# Design review: a minibinder against an NTF2-like protein from Helotiales

Target, an NTF2-like protein from Helotiales (possibly a single domain of it): MTTYDIQNYLLDRANIHDTVTKMSMYLDMSRIEALKKEVFHTKVLVDYTSMFSGEPKLVNGEEQVDSWAKQISKMDSWQHVTTGILIELPQPGAGVDVPETATVLANCTVNLSRKGAKGDSDTRNGGRYHIELTRTNQAGNPWRISKLKADLVWAAGNWDVYSAMD

Starting minibinder, 74 residues: SEDEEKYAAAKKFFKENLKEFKRKLRKLRRKSKNGGKLSLSENGKFNLYVREKFKKEGLDPKFVPEFAKEALSQ

In silico complex, binder last:
């Protein structure tokens, strides 16, 4: 008989919150090796089609981090603010299986600037991330992001800031 | 269903305005340095254009990626 006890439930919530928070925080602080080790699963379904069209892509987690780091380093400044983190886990109890995956919705607002842009140097956007995490065998916090979907809600400022990523 | 009605409204609007969307794409493609193939940021600029048009019509933005992609394929 499987039991999902309240201590494991509370620990899972804390660890998942940390993994989601690290995604933005470590990128913005340029902690690239930590971002590779602690945040992304080895396989990640990444969907930015709401922002850039195209198709969702299944990518290697370390390659995803390297791609992000390369793109963001072309900016003069950047900051992601991730809030409203809604974690979806089964409630604990006897007969409840220990979850191997979790779903998260989170709000994210980003500000970026680049002096080389045609026109104003800043751009802003916000939306929701739809995130799936998978429990791994890693010691400590075992939760890694295995799906990341950006659901753009608004954009303002000068989109040409992003042209550096072309 | 509600989603079916929202999709039908978005599709109708898209069809009625396809000439305008294609005009915007032609303008973007003429300025593109990739032989008329849009770059990442240029694709994003088109997505924002379609999104703004949907917003003004009160249409559900969740359908923007599908219709932006459809316009790009024509």
């Amino acid at each position: 008989m499987t039991t999902y006890d309240i201590q494991n439930y509370l620990l899972d919530r804390a660890n998942i919150h940390d993994t989601v928070t690290k995604m933005s925080m470590y990128l913005d602080m340029s902690r690239i090796e930590a971002l590779k080790k602690e945040v992304f699963h080895t396989k990640v379904l990444v969907d930015y089609t709401s922002m850039f069209s195209g198709e969702p892509k299944l990518v290697n987690g370390e390659e995803q981090v390297d791609s992000w780091a390369k793109q963001i380093s072309k900016m003069d400044s950047w900051q992601h603010v991730t809030t409203g983190i809604l974690i979806e886990l089964p409630q604990p109890g006897a007969g409840v299986d220990v979850p191997e995956t979790a779903t998260v919705l989170a709000n994210c607002t980003v500000n970026l600037s680049r002096k080389g842009a045609k026109g104003d140097s800043d751009t802003r956007n916000g939306g929701r991330y739809h995130i799936e995490l998978t429990r791994t065998n890693q010691a400590g916090n075992p939760w890694r992001i295995s799906k990341l979907k950006a659901d753009l809600v608004w954009a303002a400022g000068n989109w040409d800031v992003y042209s550096a990523m072309d | 269903s509600e989603d079916e009605e929202k999709y039908a409204a978005a599709k109708k609007f898209f069809k009625e305005n396809l000439k305008e969307f294609k005009r915007k794409l032609r303008k973007l493609r003429r300025k593109s340095k990739n032989g008329g193939k849009l770059s990442l940021s240029e694709n994003g600029k088109f997505n924002l254009y379609v999104r703004e048009k949907f917003k003004k019509e009160g249409l559900d933005p969740k359908f923007v990626p599908e219709f932006a992609k459809e316009a790009l394929s024509q």

The site comprised the target's T49–E55 segment, its L152–A155 strand, and its C-terminal stretch from W159 to D166. In the starting binder, S39, L40 and S41 met the C-terminal stretch, L48 and R51 on helix 2 lay against the strand, and N47, P65 and K69 faced the T49–E55 segment.

All structures and binding effects described here were predicted by computation, and none was measured. Each round mutated the incumbent, the best binder design up to that point.

## The target's F52–S53 turn and neighboring binder helices

Round 1 introduced R30K/N43R. Binder R30, on helix 1, had no stable target contact, while N43, on helix 2, only grazed target F52 and S53. The calculation favored the pair, and it became the incumbent. R43 formed a hydrogen bond to the backbone of target F52, and K30 stayed out of the interface. Arginine's longer reach plausibly helped, although neither mutation was tested alone.

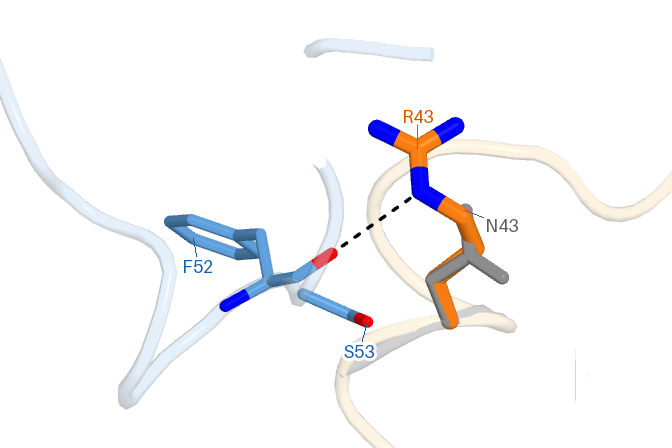
N43R beside target F52 and S53, with the old side chain in gray, the new one in orange and target residues in blue. Dashes in these pictures mark polar contacts in a single prediction; only those that persist from model to model count as bonds in the text.

Round 2 made A71L/L72M on helix 3, where A71 had no lasting target contact and L72 brushed target S53. Predicted binding was stronger, and both mutations were carried forward. L71 and M72 engaged the target no more than their predecessors had. Elsewhere, binder P65 and K69 gained backbone hydrogen bonds to target S53, K69 settled against target G54, and N47 lost its bond to the backbone of target T49. The mutations may have acted indirectly, by adjusting how helix 3 sat.

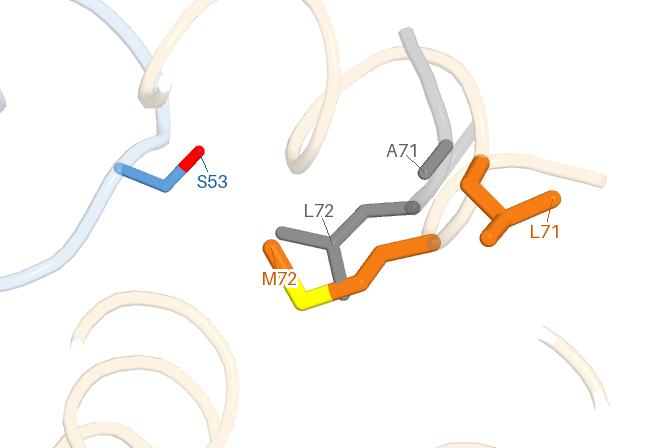
A71L and L72M, with target S53.

Round 3 tried L40M/S41A at the start of helix 2. Binder L40 rested on target F52, with a backbone hydrogen bond to target D166. Binder S41 lay against target Y162 and S163, bonding to target W159 and D166 through its backbone and to D166 through its hydroxyl. The result was a predicted loss, so the incumbent stayed. M40 added contact with target M165, but A41 lacked the hydroxyl bond, and bonds from binder N47, P65 and K69 to target S50 or S53 disappeared. These polar losses may have outweighed the extra packing.

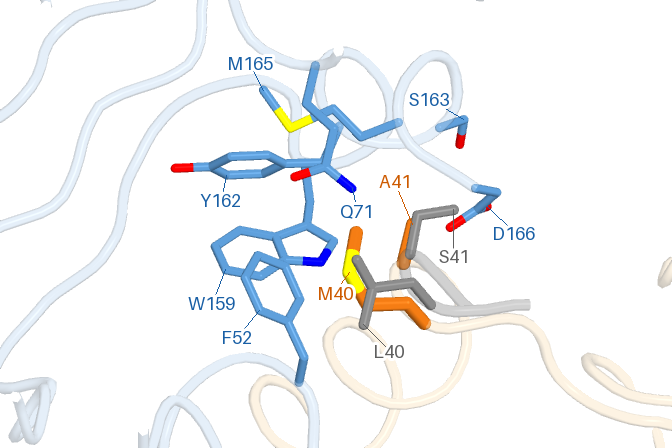
L40M and S41A among target F52, Q71, W159, Y162, S163, M165 and D166.

## Binder surfaces outside the contact patch

Round 4 brought R23K/K53H, on helices 1 and 2; neither original residue made persistent contact with the target. The pair was predicted to boost binding and joined the incumbent. K23 and H53 made no such contact either, so the contacts did not explain the gain.

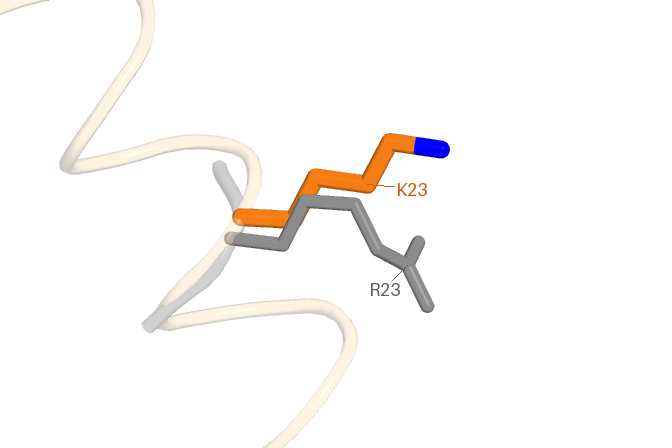
R23K, with no target residue near enough to draw.

Round 5 reversed the charges of helix 1 lysines that lay outside the interface, with K24E/K27E. Predicted binding was essentially unchanged, and the mutations were not kept. The glutamates also stayed clear of the target, suggesting that charge here mattered little.

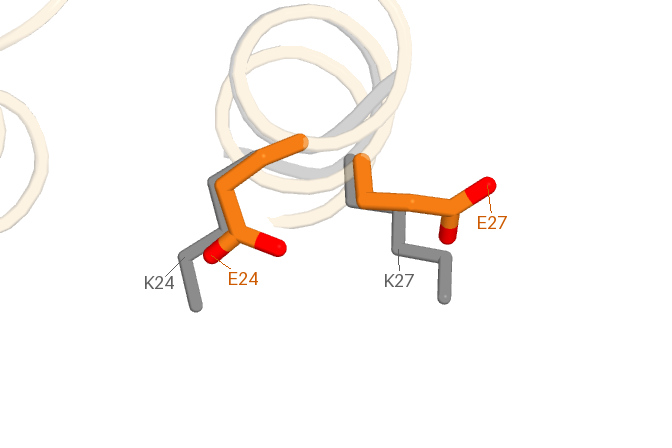
K24E and K27E, with no target residue close enough to show.

## The target's S53–E55 loop and terminal D166

Round 6 tested R43K/K69S. Binder R43 had bonded to the backbone of target F52. Binder K69 had made a backbone hydrogen bond to target S53, lain along target G54 and E55, and formed a salt bridge with E55. The calculation strongly disfavored the variant, which was dropped. K43 only skimmed target F52, S69 bonded to the backbone of target G54, and binder P65 lost its bond to target S53. Losing both the salt bridge and the arginine's hydrogen bond was the likely cost.

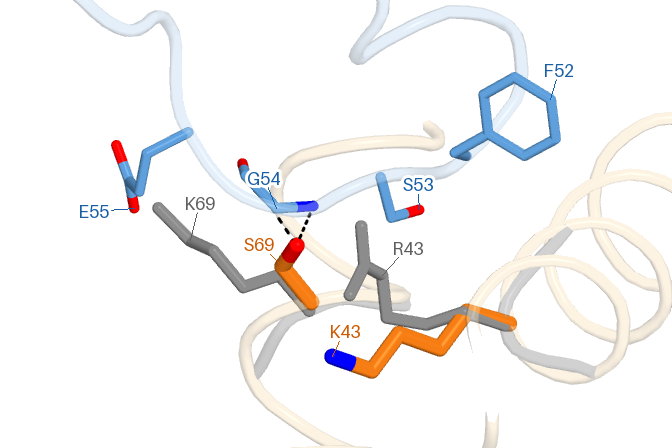
R43K and K69S, with target F52, S53, G54 and E55.

In round 7, L40S/K45L replaced the leucine resting on target F52 and a lysine lightly touching target W159. Predicted binding was much weaker, and the incumbent stood. The variant could not be placed reliably on the target, leaving its contacts unknown. Serine would offer the aromatic ring little hydrophobic surface, though K45L may also have contributed.

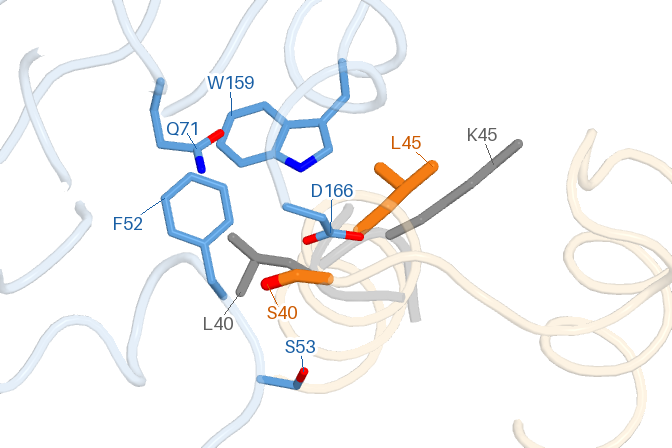
L40S and K45L, with target F52, S53, Q71, W159 and D166.

Round 8 made S39G/E42D. Binder S39, in the loop before helix 2, had leaned on target D166 and hydrogen-bonded to it, whereas E42 scarcely reached it. A large predicted loss ruled the pair out. G39 retained only a glancing contact, and D42 put negative charge near target D166. The missing hydroxyl and the repulsion probably outweighed new packing between binder K45 and target W159.

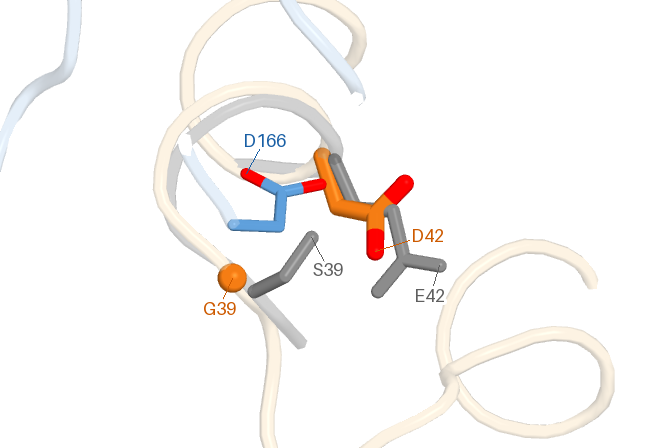
S39G and E42D beside target D166.

## The target backbone from T49 to S53

Round 9 combined N47D/A68L. Binder N47 had hydrogen-bonded to the backbones of target S50 and M51 and sat against target S53, which binder A68 just brushed. The pair was predicted to diminish binding sharply and was discarded. No dependable binding geometry emerged. Aspartate lacks asparagine's ability to donate side-chain hydrogen bonds to backbone carbonyls, and leucine may have crowded the loop; either could have been responsible.

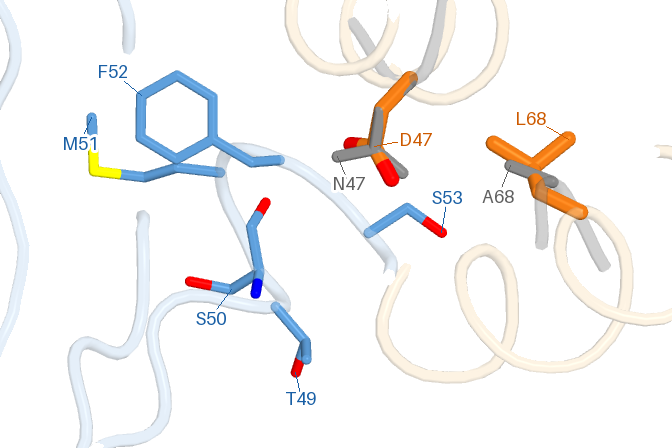
N47D and A68L laid onto the incumbent's pose, with target T49, S50, M51, F52 and S53.

Round 10 applied R43F/P65N to the arginine bonded to the backbone of target F52 and to the proline that touched target T49 and made a backbone bond to target S53. Predicted binding fell steeply, and the incumbent was retained. The modelled complex was too uncertain to assign contacts. Phenylalanine could not supply arginine's hydrogen bond, and removing proline may have loosened helix 3.

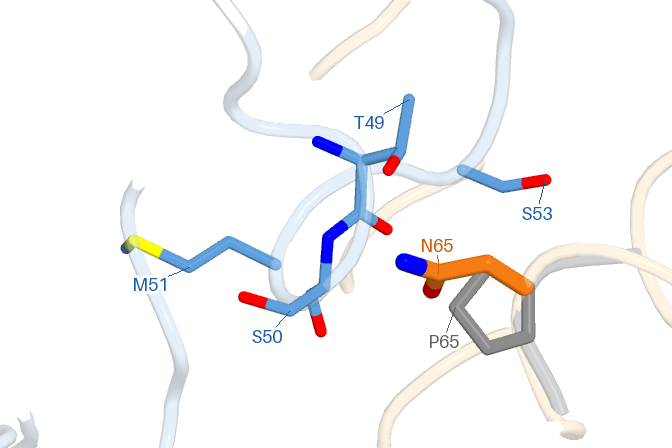
P65N superimposed on the incumbent's pose, with target T49, S50, M51 and S53.

## The target surface around W159 and Y162

Round 11 tried S41E/N47S. Binder S41 had nestled among target W159, Y162, S163 and D166, while N47 held the backbones of target S50 and M51. This variant was heavily disfavored by the calculation and set aside. It had no trustworthy placement. Glutamate plausibly brought bulk and like charge too near target D166, and serine may have been too short to replace asparagine.

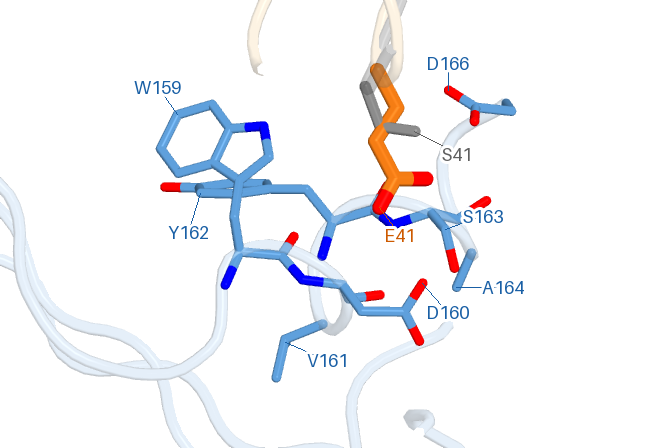
S41E laid onto the incumbent's pose, with target W159 through A164 and D166.

Round 12 introduced G44L/P65A. Binder G44 had made faint contact with target M51, F52 and W159, and P65 had met target T49 and S53. Predicted binding was weaker, so neither mutation was kept. L44 packed against target M51, F52 and Y162, while A65 touched target S50 and kept the backbone bond to S53. Binder S41 gained contacts with target M165 but lost its bond to target W159, and binder S39 and L40 lost theirs to target D166. The added bulk may have displaced this network.

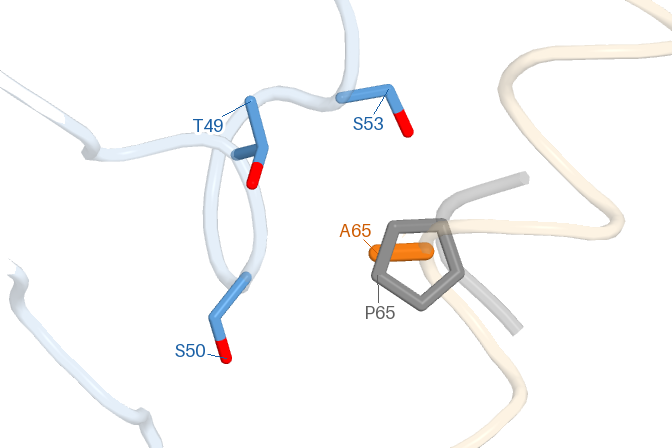
P65A, with target T49, S50 and S53.

Round 13 made S41H/K69R, enlarging the serine tucked against target Y162 and S163 and the lysine paired with target E55. The predicted loss was large, and the incumbent remained. H41 kept the serine's partners and added a hydrogen bond and packing with target D160. R69 bonded to the backbone of target G54 and touched E55 without a salt bridge. The binder shifted, and its N47 lost contacts with target M51 and S53. The local additions apparently came at the expense of overall fit.

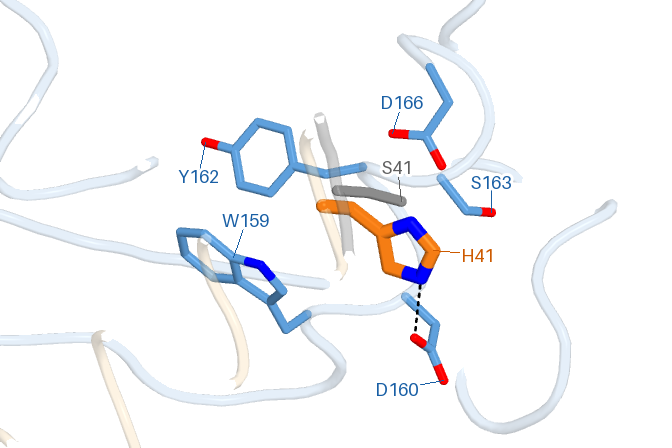
S41H among target W159, D160, Y162, S163 and D166.

## The target strand and the flanking contacts

Round 14 tested L40A/R51H. Binder L40 had covered target F52, and R51 had lain on target L152 while bonding to the backbones of L152 and V153. The calculation came out strongly against the pair, which was not adopted. Its position on the target was unresolved. The shorter side chains may have fallen short of the aromatic ring and the strand, respectively.

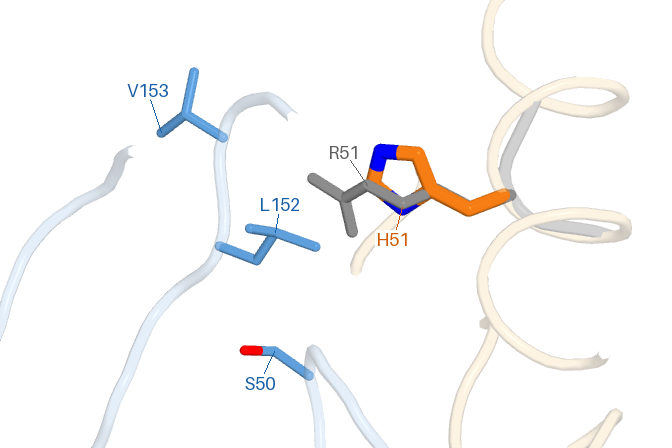
R51H overlaid on the incumbent's pose, with target S50, L152 and V153.

In round 15, S39T/K69L altered the serine bonded to target D166 and the lysine salt-bridged to target E55. Binding was predicted to be far weaker, leaving the incumbent in place. No reliable contacts could be read from the model. Leucine could not form the salt bridge, a likely cost; threonine kept a hydroxyl, but its branching may have fitted poorly.

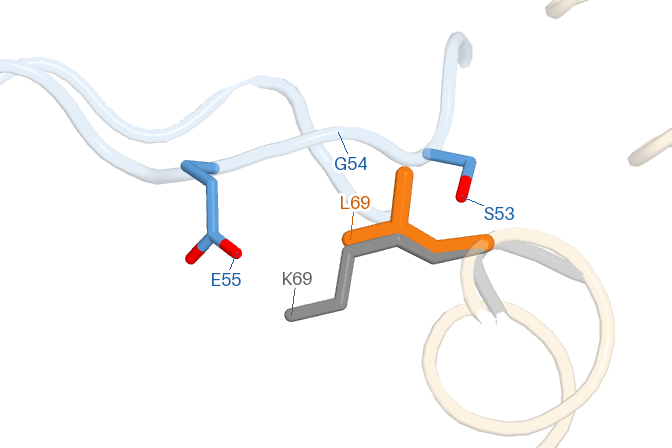
K69L laid onto the incumbent's pose, with target S53, G54 and E55.

Round 16 paired R43A/N47D, at binder residues that together had bonded to the target backbone from S50 to F52. It produced a large predicted loss and was rejected. The bound arrangement was uncertain, but neither new side chain could donate a hydrogen bond, consistent with this target segment needing donors.

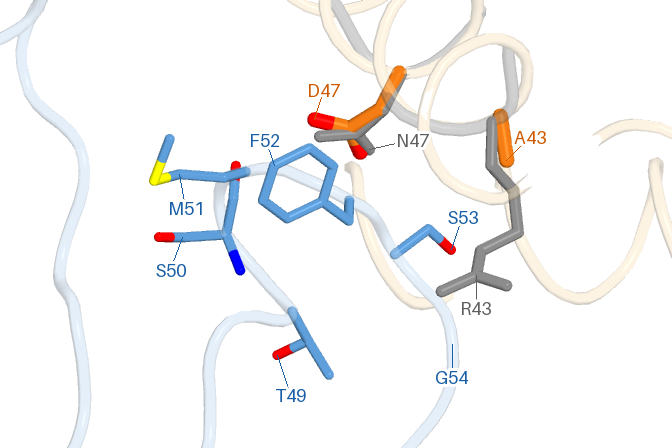
R43A and N47D superimposed on the incumbent's pose, with target T49 through G54.

## The whole interface

The best design was the incumbent established in round 4, carrying R23K/R30K/N43R/K53H/A71L/L72M. Its predicted binding was much stronger than the starting design's, and its interface was modelled with confidence.

Final sequence: SEDEEKYAAAKKFFKENLKEFKKKLRKLRKKSKNGGKLSLSERGKFNLYVREHFKKEGLDPKFVPEFAKELMSQ

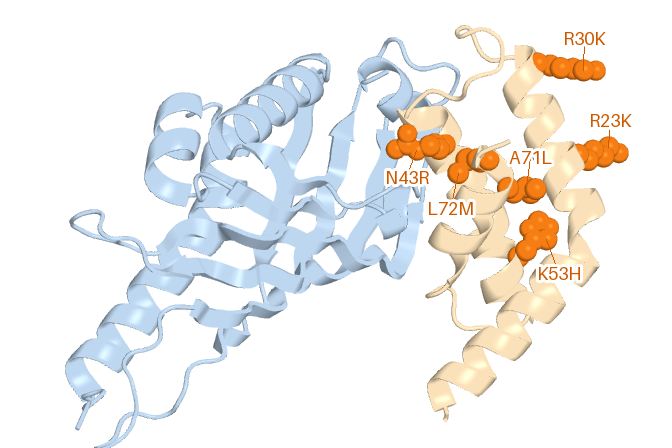
The final complex, with the target in pale blue, the binder in pale orange and side chains that differ from the start as orange spheres.

Because mutations came in pairs, preferences at single positions remained inferences. The predictions favored binder side chains that donated hydrogen bonds to the target backbone: R43 and N47 for target S50–F52, and R51 for target L152 and V153. They also favored serines at binder positions 39 and 41 beside target D166, leucine at 40 against target F52, and lysine at 69 opposite target E55. Binder G44 and P65 were best left unchanged, while L48, which packed against target A155 and W159, was never varied.

The predictions disfavored variants that removed those donors or the salt bridge, shortened binder L40, brought acidic groups close to target D166, or added bulk at binder positions 41 or 44. Extra contacts did not compensate when the existing hydrogen-bond network was disturbed.